An aspartate on one of the target's helices marks this site, with two alanines and a leucine just beyond it. A second helix presents a row of lysines and an arginine. The target is a DUF2292 domain-containing protein from Pectinatus, and the binder is a nanobody. Every structure and outcome here is a computer prediction, not a laboratory measurement.

Target: MVNGKNAAALSKINSSAMKIIKKLLREVFHGEITLIVQNSCLIQVERNEKIRLADIAKYDQYAAKAALIDYAPVCRKIQQEFSDLEYGNIVVIIKSGRVVQVERTEKHRFQGFTGMDGEGI

Starting nanobody: QVQLVESGGGLVQAGGSLRLSCAASGRTSSINVMGWFRQAPGKERESVAAISLSGGTAHYADSVKGRFTISRDNSKNTVYLQMNSLKPEDTAVYYCAAYVRSYDIFDVDYNYWGQGTQVTVSS

Here is the predicted structure of the unmutated complex.
């Protein structure tokens, strides 16, 4: 592909994975989307959703409201946090249909005596 | 899969009114929300209004509240945008969008778009 020569060594989330993330951003009303990163690759997306029974009557309101939300800033933030992450997680926290926080956890492995080796770096 | 056809655009003087229509066809049972977006020359596309097809709840961008009304006719799979008190700033191509919810975890196509209809508001 023509864009593999970026000298900054920044990784991009592929378009198929980004579509899944965008779908989840629109669907999750309360909860978290967790992106698991190994070897600079997004290897897993987790969805942890809470459905509050007190909000059932409001669901219709939030579905229509979510259609008006521009998720491009959130997607840019996710891409920024991913671009130099070799191992770790990115967690998108959603409350009442709004992204309230994007957290990043970096993990540094020692190739060590305990032998906990996910992908061998 | 889902096709959207807009109509009702045109040229109108400031203060006038237009009604846009968007008819959906194809796999319409998966559509849960329809909406309108607009793009003026040299600007990014912006949201205008959206309506839930199940409950009929509508939401509007601040710039159009009180002037525009979105509505639905479920029997025709059609949504409308009634635009009143039009201003030159409302001049744009207006796009209909449909948002889908699918229980198939690999179905990642969550929206569909029409071709757009031009609205021009002259002063």
């Amino acid at each position: 592909m023509v864009n593999g020569k970026n000298a900054a060594a920044l990784s991009k989330i592929n378009s198929s994975a980004m579509k899944i993330i965008k779908k989840l951003l629109r669907e999750v009303f309360h909860g978290e989307i967790t992106l698991i990163v190994q070897n600079s690759c997004l290897i897993q997306v987790e969805r942890n959703e809470k459905i509050r029974l007190a909000d059932i009557a409001k669901y219709d309101q939030y579905a229509a409201k979510a259609a008006l939300i521009d998720y491009a800033p959130v997607c840019r933030k996710i891409q920024q946090e991913f671009s130099d992450l070799e191992y770790g997680n990115i967690v998108v926290i959603i409350k009442s249909g709004r992204v309230v926080q994007v957290e990043r956890t970096e993990k540094h492995r020692f190739q060590g005596f305990t032998g906990m080796d996910g992908e061998g770096i | 899969q889902v096709q959207l056809v807009e109509s009702g655009g045109g040229l109108v003087q400031a203060g006038g009114s237009l009604r846009l229509s968007c008819a959906a066809s194809g796999r319409t049972s998966s559509i849960n929300v329809m909406g309108w977006f607009r793009q003026a020359p040299g600007k990014e596309r912006e949201s205008v209004a959206a309506i839930s097809l199940s409950g009929g709840t509508a939401h509007y961008a601040d710039s159009v509240k009180g002037r525009f009304t979105i509505s639905r006719d479920n029997s025709k799979n059609t949504v409308y945008l009634q635009m009143n008190s039009l201003k030159p700033e409302d001049t744009a191509v207006y796009y209909c969008a449909a948002y889908v919810r699918s229980y198939d975890i690999f179905d990642v196509d969550y929206n569909y778009w029409g071709q757009g209809t031009q609205v021009t508001v002259s002063s």

Numbering is sequential along each chain, without an antibody scheme. Initially, the binder's CDR2 loop hydrogen-bonds to target Asp60, its framework meets target Leu68, and CDR3 lies against the basic helix. Each variant is built on the best design so far, called the parent.

## Variant 1

The binder bearing T57I, D107N and D109P is predicted to stick to the target far worse than the parent. Binder Thr57 hydrogen-bonds to target Asp60 and rests against Asp60 and Gln61, while the two CDR3 aspartates only graze target lysines. Isoleucine lacks threonine's hydroxyl, a plausible cost, but the variant has no reliable modelled pose to check this against.

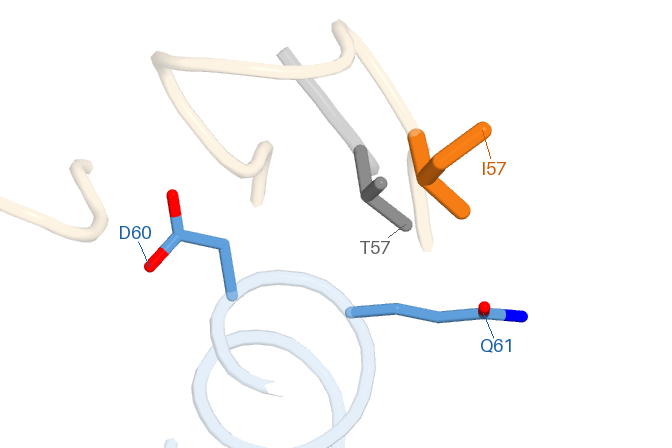
T57I near target Asp60 and Gln61, with the old side chain gray, the new one orange and target residues blue. Each close-up shows one of several predicted models, with close polar atoms joined by dashes; only those that persist from model to model count as bonds in the text.

## Variant 2

In a word, the prediction for Y99F, Y110S and N111E is "better". In CDR3, Phe99 keeps the tyrosine's contacts with target Arg26 and Ala67. Ser110 touches target Lys23 but gives up Lys22 and Arg26. Glu111 forms a salt bridge with Arg26, where asparagine had no steady partner. Charge pairing may explain the gain, though no replacement is tested alone. This becomes the parent.

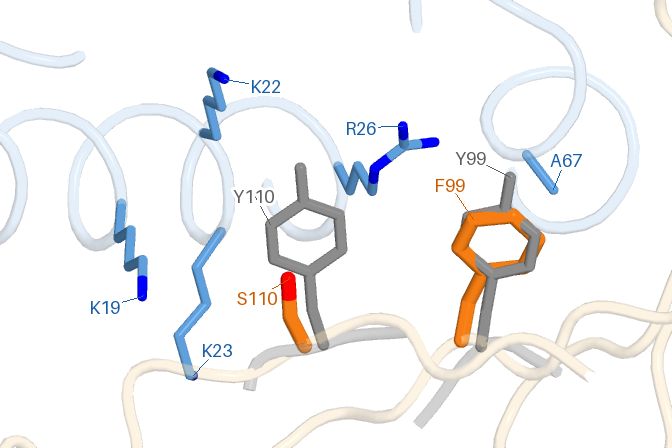
Y99F and Y110S with target Lys19, Lys22, Lys23, Arg26 and Ala67.

## Variant 3

Together, V33E, R101P and Y103W seem to hurt predicted binding badly, and no dependable pose emerges. In the parent, Val33 of CDR1 lies on target Ala63, Ala64 and Ala67, an awkward place for a charge. Proline cannot make binder Arg101's salt bridge to target Glu49, while binder Tyr103 only brushes target Arg47. Either of the first two replacements could be costly.

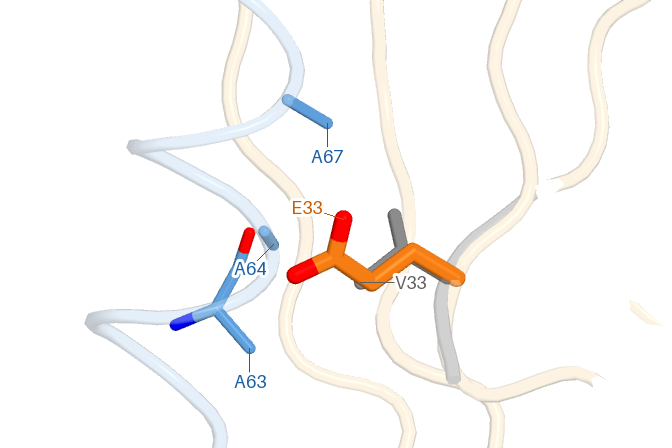
V33E beside target Ala63, Ala64 and Ala67.

## Variant 4

Carrying G56S and Y103I, the binder is expected to attach less firmly. The backbone of binder Gly56 hydrogen-bonds to target Asp60. Serine hardly reaches that residue, and neighbouring Thr57 loses its backbone bond too. Binder Ile103 gives up a faint contact with target Arg47. Glycine may allow a CDR2 turn that serine finds harder to adopt.

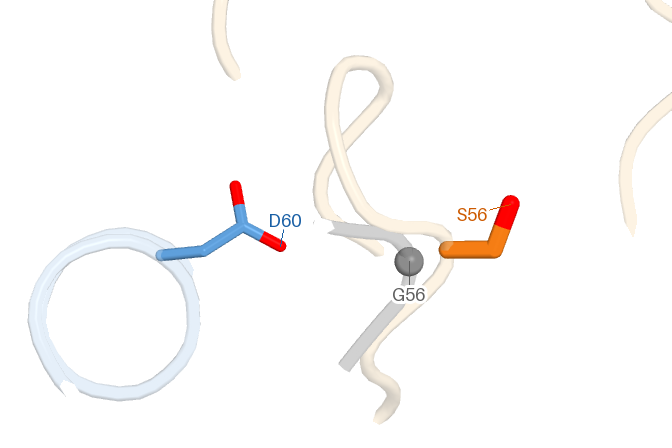
G56S next to target Asp60.

## Variant 5

In terms of predicted binding, S52E, G55M and D107E make the binder inferior to the parent. Binder Ser52 and the backbone of Gly55 both hydrogen-bond to target Asp60. Their replacements merely lean on it, and Glu52 brings a negative charge close by, which probably repels. Binder Ser54 and Thr57 each lose a bond to Asp60 as well. Position 107 still just grazes target Lys23.

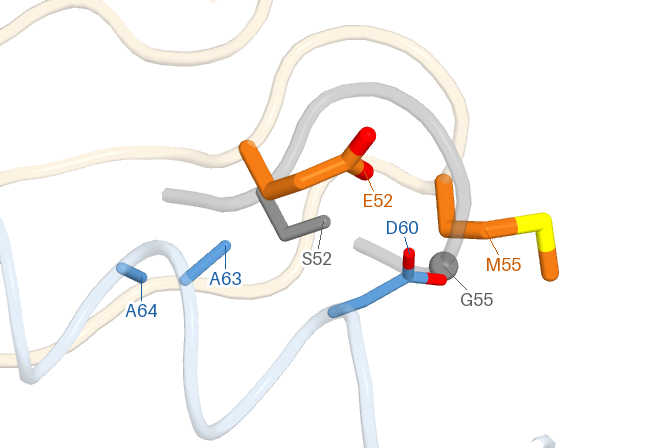
S52E and G55M with target Asp60, Ala63 and Ala64.

## Variant 6

Swapped into the parent, S52V and G55S boost predicted binding. Binder Val52 trades a hydrogen bond for packing against target Asp60 and Ala64, while Ser55 hydrogen-bonds to Asp60 in place of glycine's backbone. Framework Phe37 now reaches target Leu68. Binder Ser54 and Thr57 again lose bonds to Asp60, so those losses alone need not be harmful. Nonpolar packing beside a well-placed hydroxyl appears to suit this spot, and both replacements are kept.

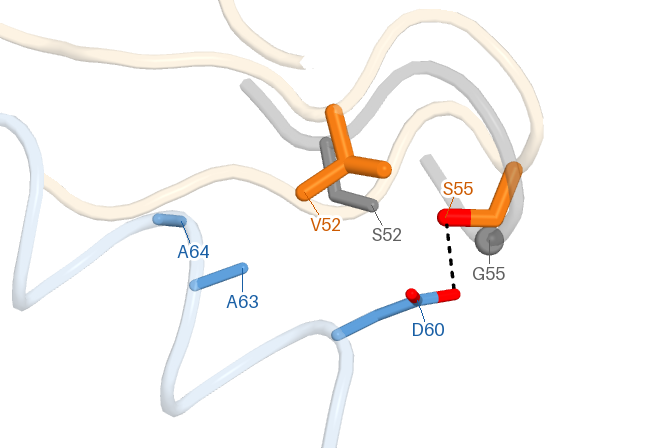
S52V and G55S with target Asp60, Ala63 and Ala64.

## Variant 7

With V52S, V100P and Y103S, the modelled binder holds the target much more weakly than the parent. Binder Ser52 regains its hydrogen bond to target Asp60 but gives up valine's packing, and binder Glu111 loses a salt bridge to target Lys22. Positions 100 and 103 have no steady contact before or after. Suspicion therefore falls on losing the valine, although indirect effects in CDR3 remain possible.

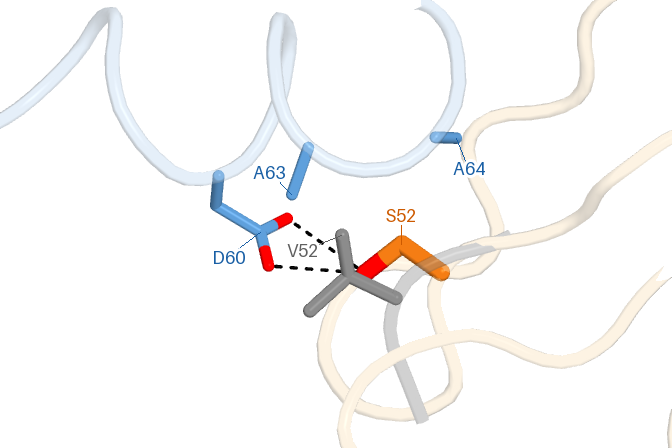
V52S by target Asp60, Ala63 and Ala64.

## Variant 8

For A50I with S110K, the computed verdict is "much worse", and the binder cannot be placed with confidence. Its Ala50 fits against target Ala64 and Leu68, where isoleucine may be too bulky. Its Ser110 touches target Lys23 and hydrogen-bonds to Arg26, so a lysine there would face like charges. Crowding, repulsion or both could be responsible.

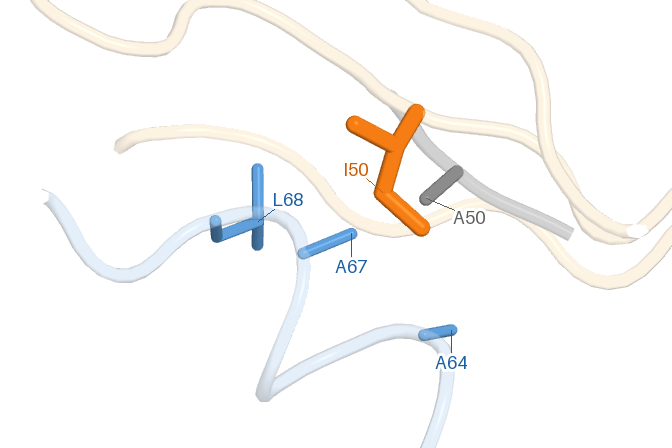
A50I among target Ala64, Ala67 and Leu68.

## Variant 9

The combination of V100P, Y103D and V108T seems to help predicted binding. Binder Pro100 lightly touches target Lys23, Arg26 and Glu27, Asp103 has no steady partner, and Thr108 loosens valine's contact with target Lys19. These contacts explain little. However, binder Ser102 exchanges a backbone bond to Lys23 for packing there and hydrogen bonds to target Glu27 and Arg47, suggesting a better-seated CDR3. All three replacements carry forward, including the proline that shared in variant 7's decline.

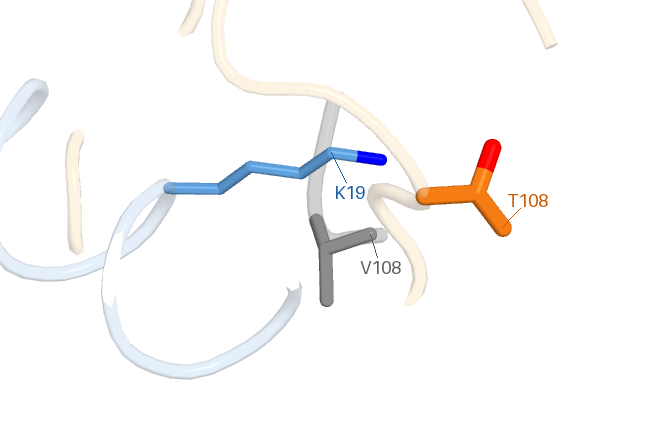
V108T near target Lys19.

## Variant 10

Carrying H59Q and P100Q, the binder is predicted to attach far less firmly. Binder Gln59 still lies against target Ala64 and Lys65 but lacks histidine's hydrogen bond to Gln61, and binder Ala58 loses its backbone bond to that residue. Binder Gln100 makes no steady contact, while Ser102 loses its packing on target Lys23 and a bond to Glu27. Both loops are disturbed, so either replacement may be responsible.

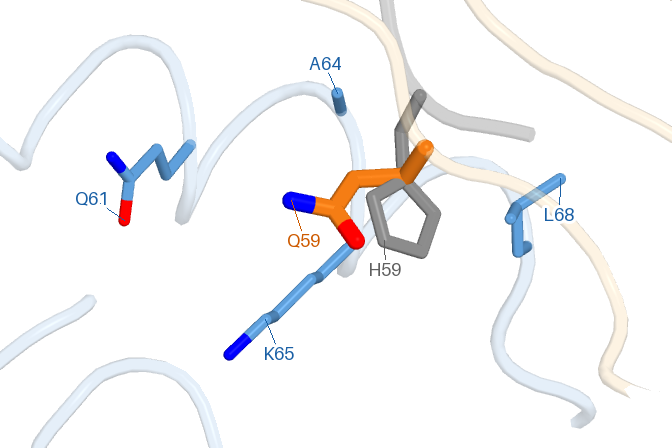
H59Q with target Gln61, Ala64, Lys65 and Leu68.

## Variant 11

As modelled, D107M and D109L leave the binder far inferior to the parent. Both binder aspartates skim target Lys23, and Asp109 also skims Lys19, whereas neither hydrophobic replacement finds a steady contact. Binder Ser102 also loses contacts with target Lys23 and Glu27. Even lightly touching polar residues may matter beside a charged helix, through long-range attraction or by shaping the loop.

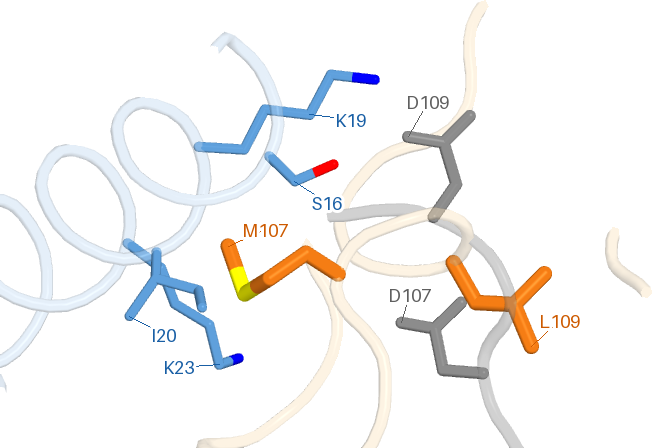
D109L and D107M, with the old binder overlaid on the new pose, near target Ser16, Lys19, Ile20 and Lys23.

## Variant 12

Introduced into the parent, N32P, S54R and D107N improve predicted binding. Binder positions 32 and 54 have no steady target contact before or after. Binder Asn107 advances from a glancing contact to a backbone hydrogen bond with target Lys23, and Asp109 gains one too. CDR3 may sit more snugly, but D107N also appears in the unsuccessful variant 1 and cannot take sole credit. This is the new parent.

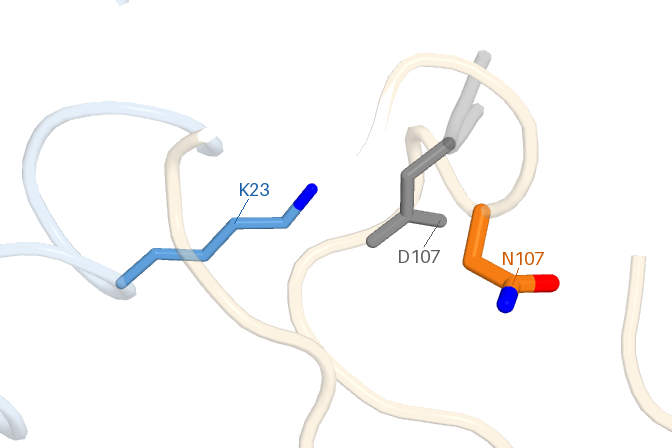
D107N beside target Lys23.

## Variant 13

The binder bearing V52S, T108V and S110R is expected to grip far more weakly than the parent. Binder Val52 covers target Asp60, Ala63 and Ala64, a patch serine scarcely touches, and Phe37 loses target Leu68. Binder Val108 picks up target Ile20. Binder Arg110 makes a backbone bond to target Lys23 but loses serine's contacts with Lys19, Lys22 and Arg26. Reduced packing and added positive charge are both plausible causes.

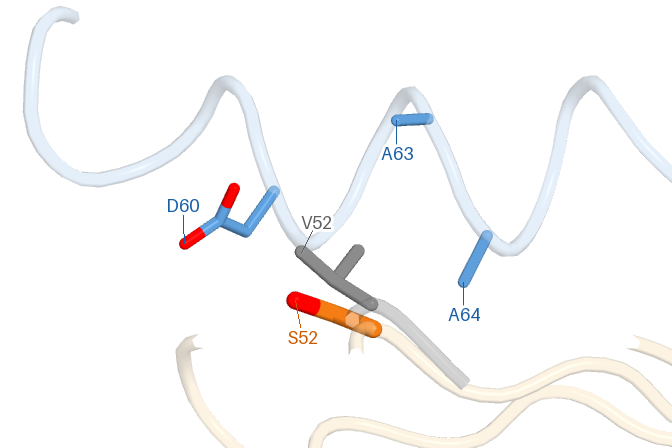
V52S against target Asp60, Ala63 and Ala64.

## Variant 14

Summed up briefly, the forecast for V52S, N107D and E111A is "far worse". Binder Ser52 hydrogen-bonds to target Asp60, again at the expense of valine's packing. Binder Asp107 retains the backbone bond to target Lys23, so that bond does not require asparagine. Binder Ala111 forfeits salt bridges to target Lys22 and Arg26. The losses at 52 and 111 are the likeliest explanation.

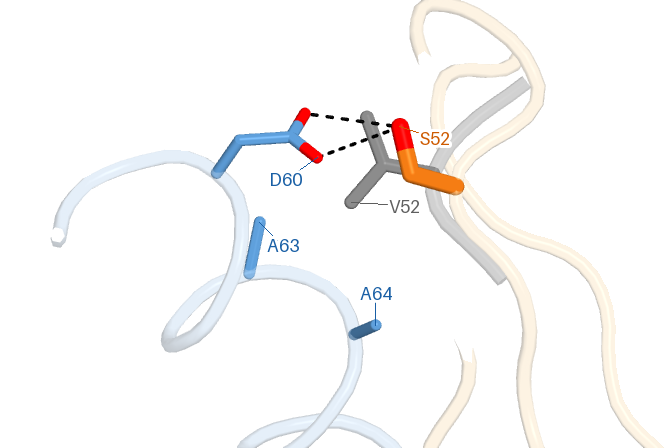
V52S facing target Asp60, Ala63 and Ala64.

## Variant 15

The set T57N, H59F and P100A seems to do great harm to predicted binding. Binder Asn57 loses threonine's packing on target Asp60 and Gln61. Binder Phe59 lies against target Gln61, Ala64 and Lys65 but cannot supply histidine's hydrogen bond. Binder Ala100 loses proline's contact with target Lys23. As in variant 10, His59 and Pro100 go together, so their contributions stay entangled.

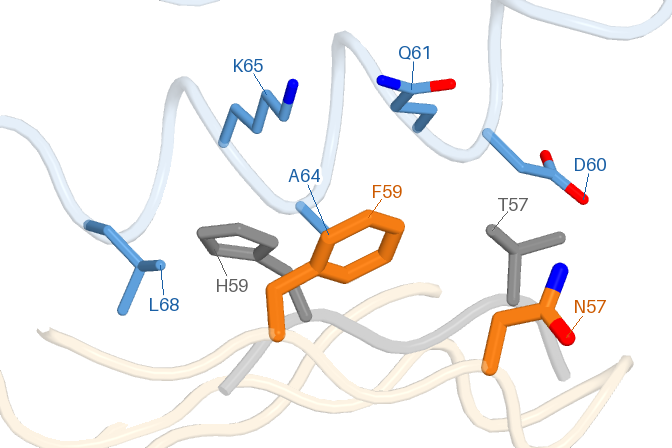
H59F and T57N with target Asp60, Gln61, Ala64, Lys65 and Leu68.

## What the target wants

The best design is variant 12, which accumulates the replacements of variants 2, 6 and 9. It has a confidently modelled interface and is predicted to bind far better than the starting nanobody.

Final nanobody: QVQLVESGGGLVQAGGSLRLSCAASGRTSSIPVMGWFRQAPGKERESVAAIVLRSGTAHYADSVKGRFTISRDNSKNTVYLQMNSLKPEDTAVYYCAAFPRSDDIFNTDSEYWGQGTQVTVSS

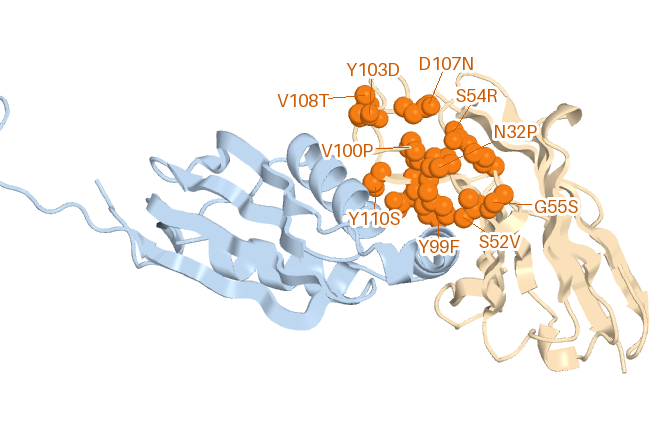
The final complex, with the target pale blue, the binder pale orange and side chains that differ from the start as orange spheres.

Along the target helix from Asp60 to Leu68, the predictions favor compact nonpolar packing edged with hydrogen bonds. Binder Val52 covers Ala63 and Ala64, while Phe37, Ser47 and the small Ala50 meet Leu68. Binder Ser55 offers a hydroxyl to Asp60, Thr57 packs alongside, and His59 hydrogen-bonds to Gln61.

Along the target's basic helix, they favor acidic and small polar partners. Binder Glu111 pairs with Lys22 and Arg26, and Asp109 with Lys19. Binder Phe99 and Pro100 add packing, Ser102 bonds to Glu27 and Arg47, and Asn107 and Ser110 make backbone hydrogen bonds.

The predictions argue against acids at binder positions 33 and 52, a return to serine at 52, bulk at 50, positive charge at 110, hydrophobic residues at 107 and 109, and giving up Gly56 or Glu111. Every variant combines replacements, so these preferences remain inferences.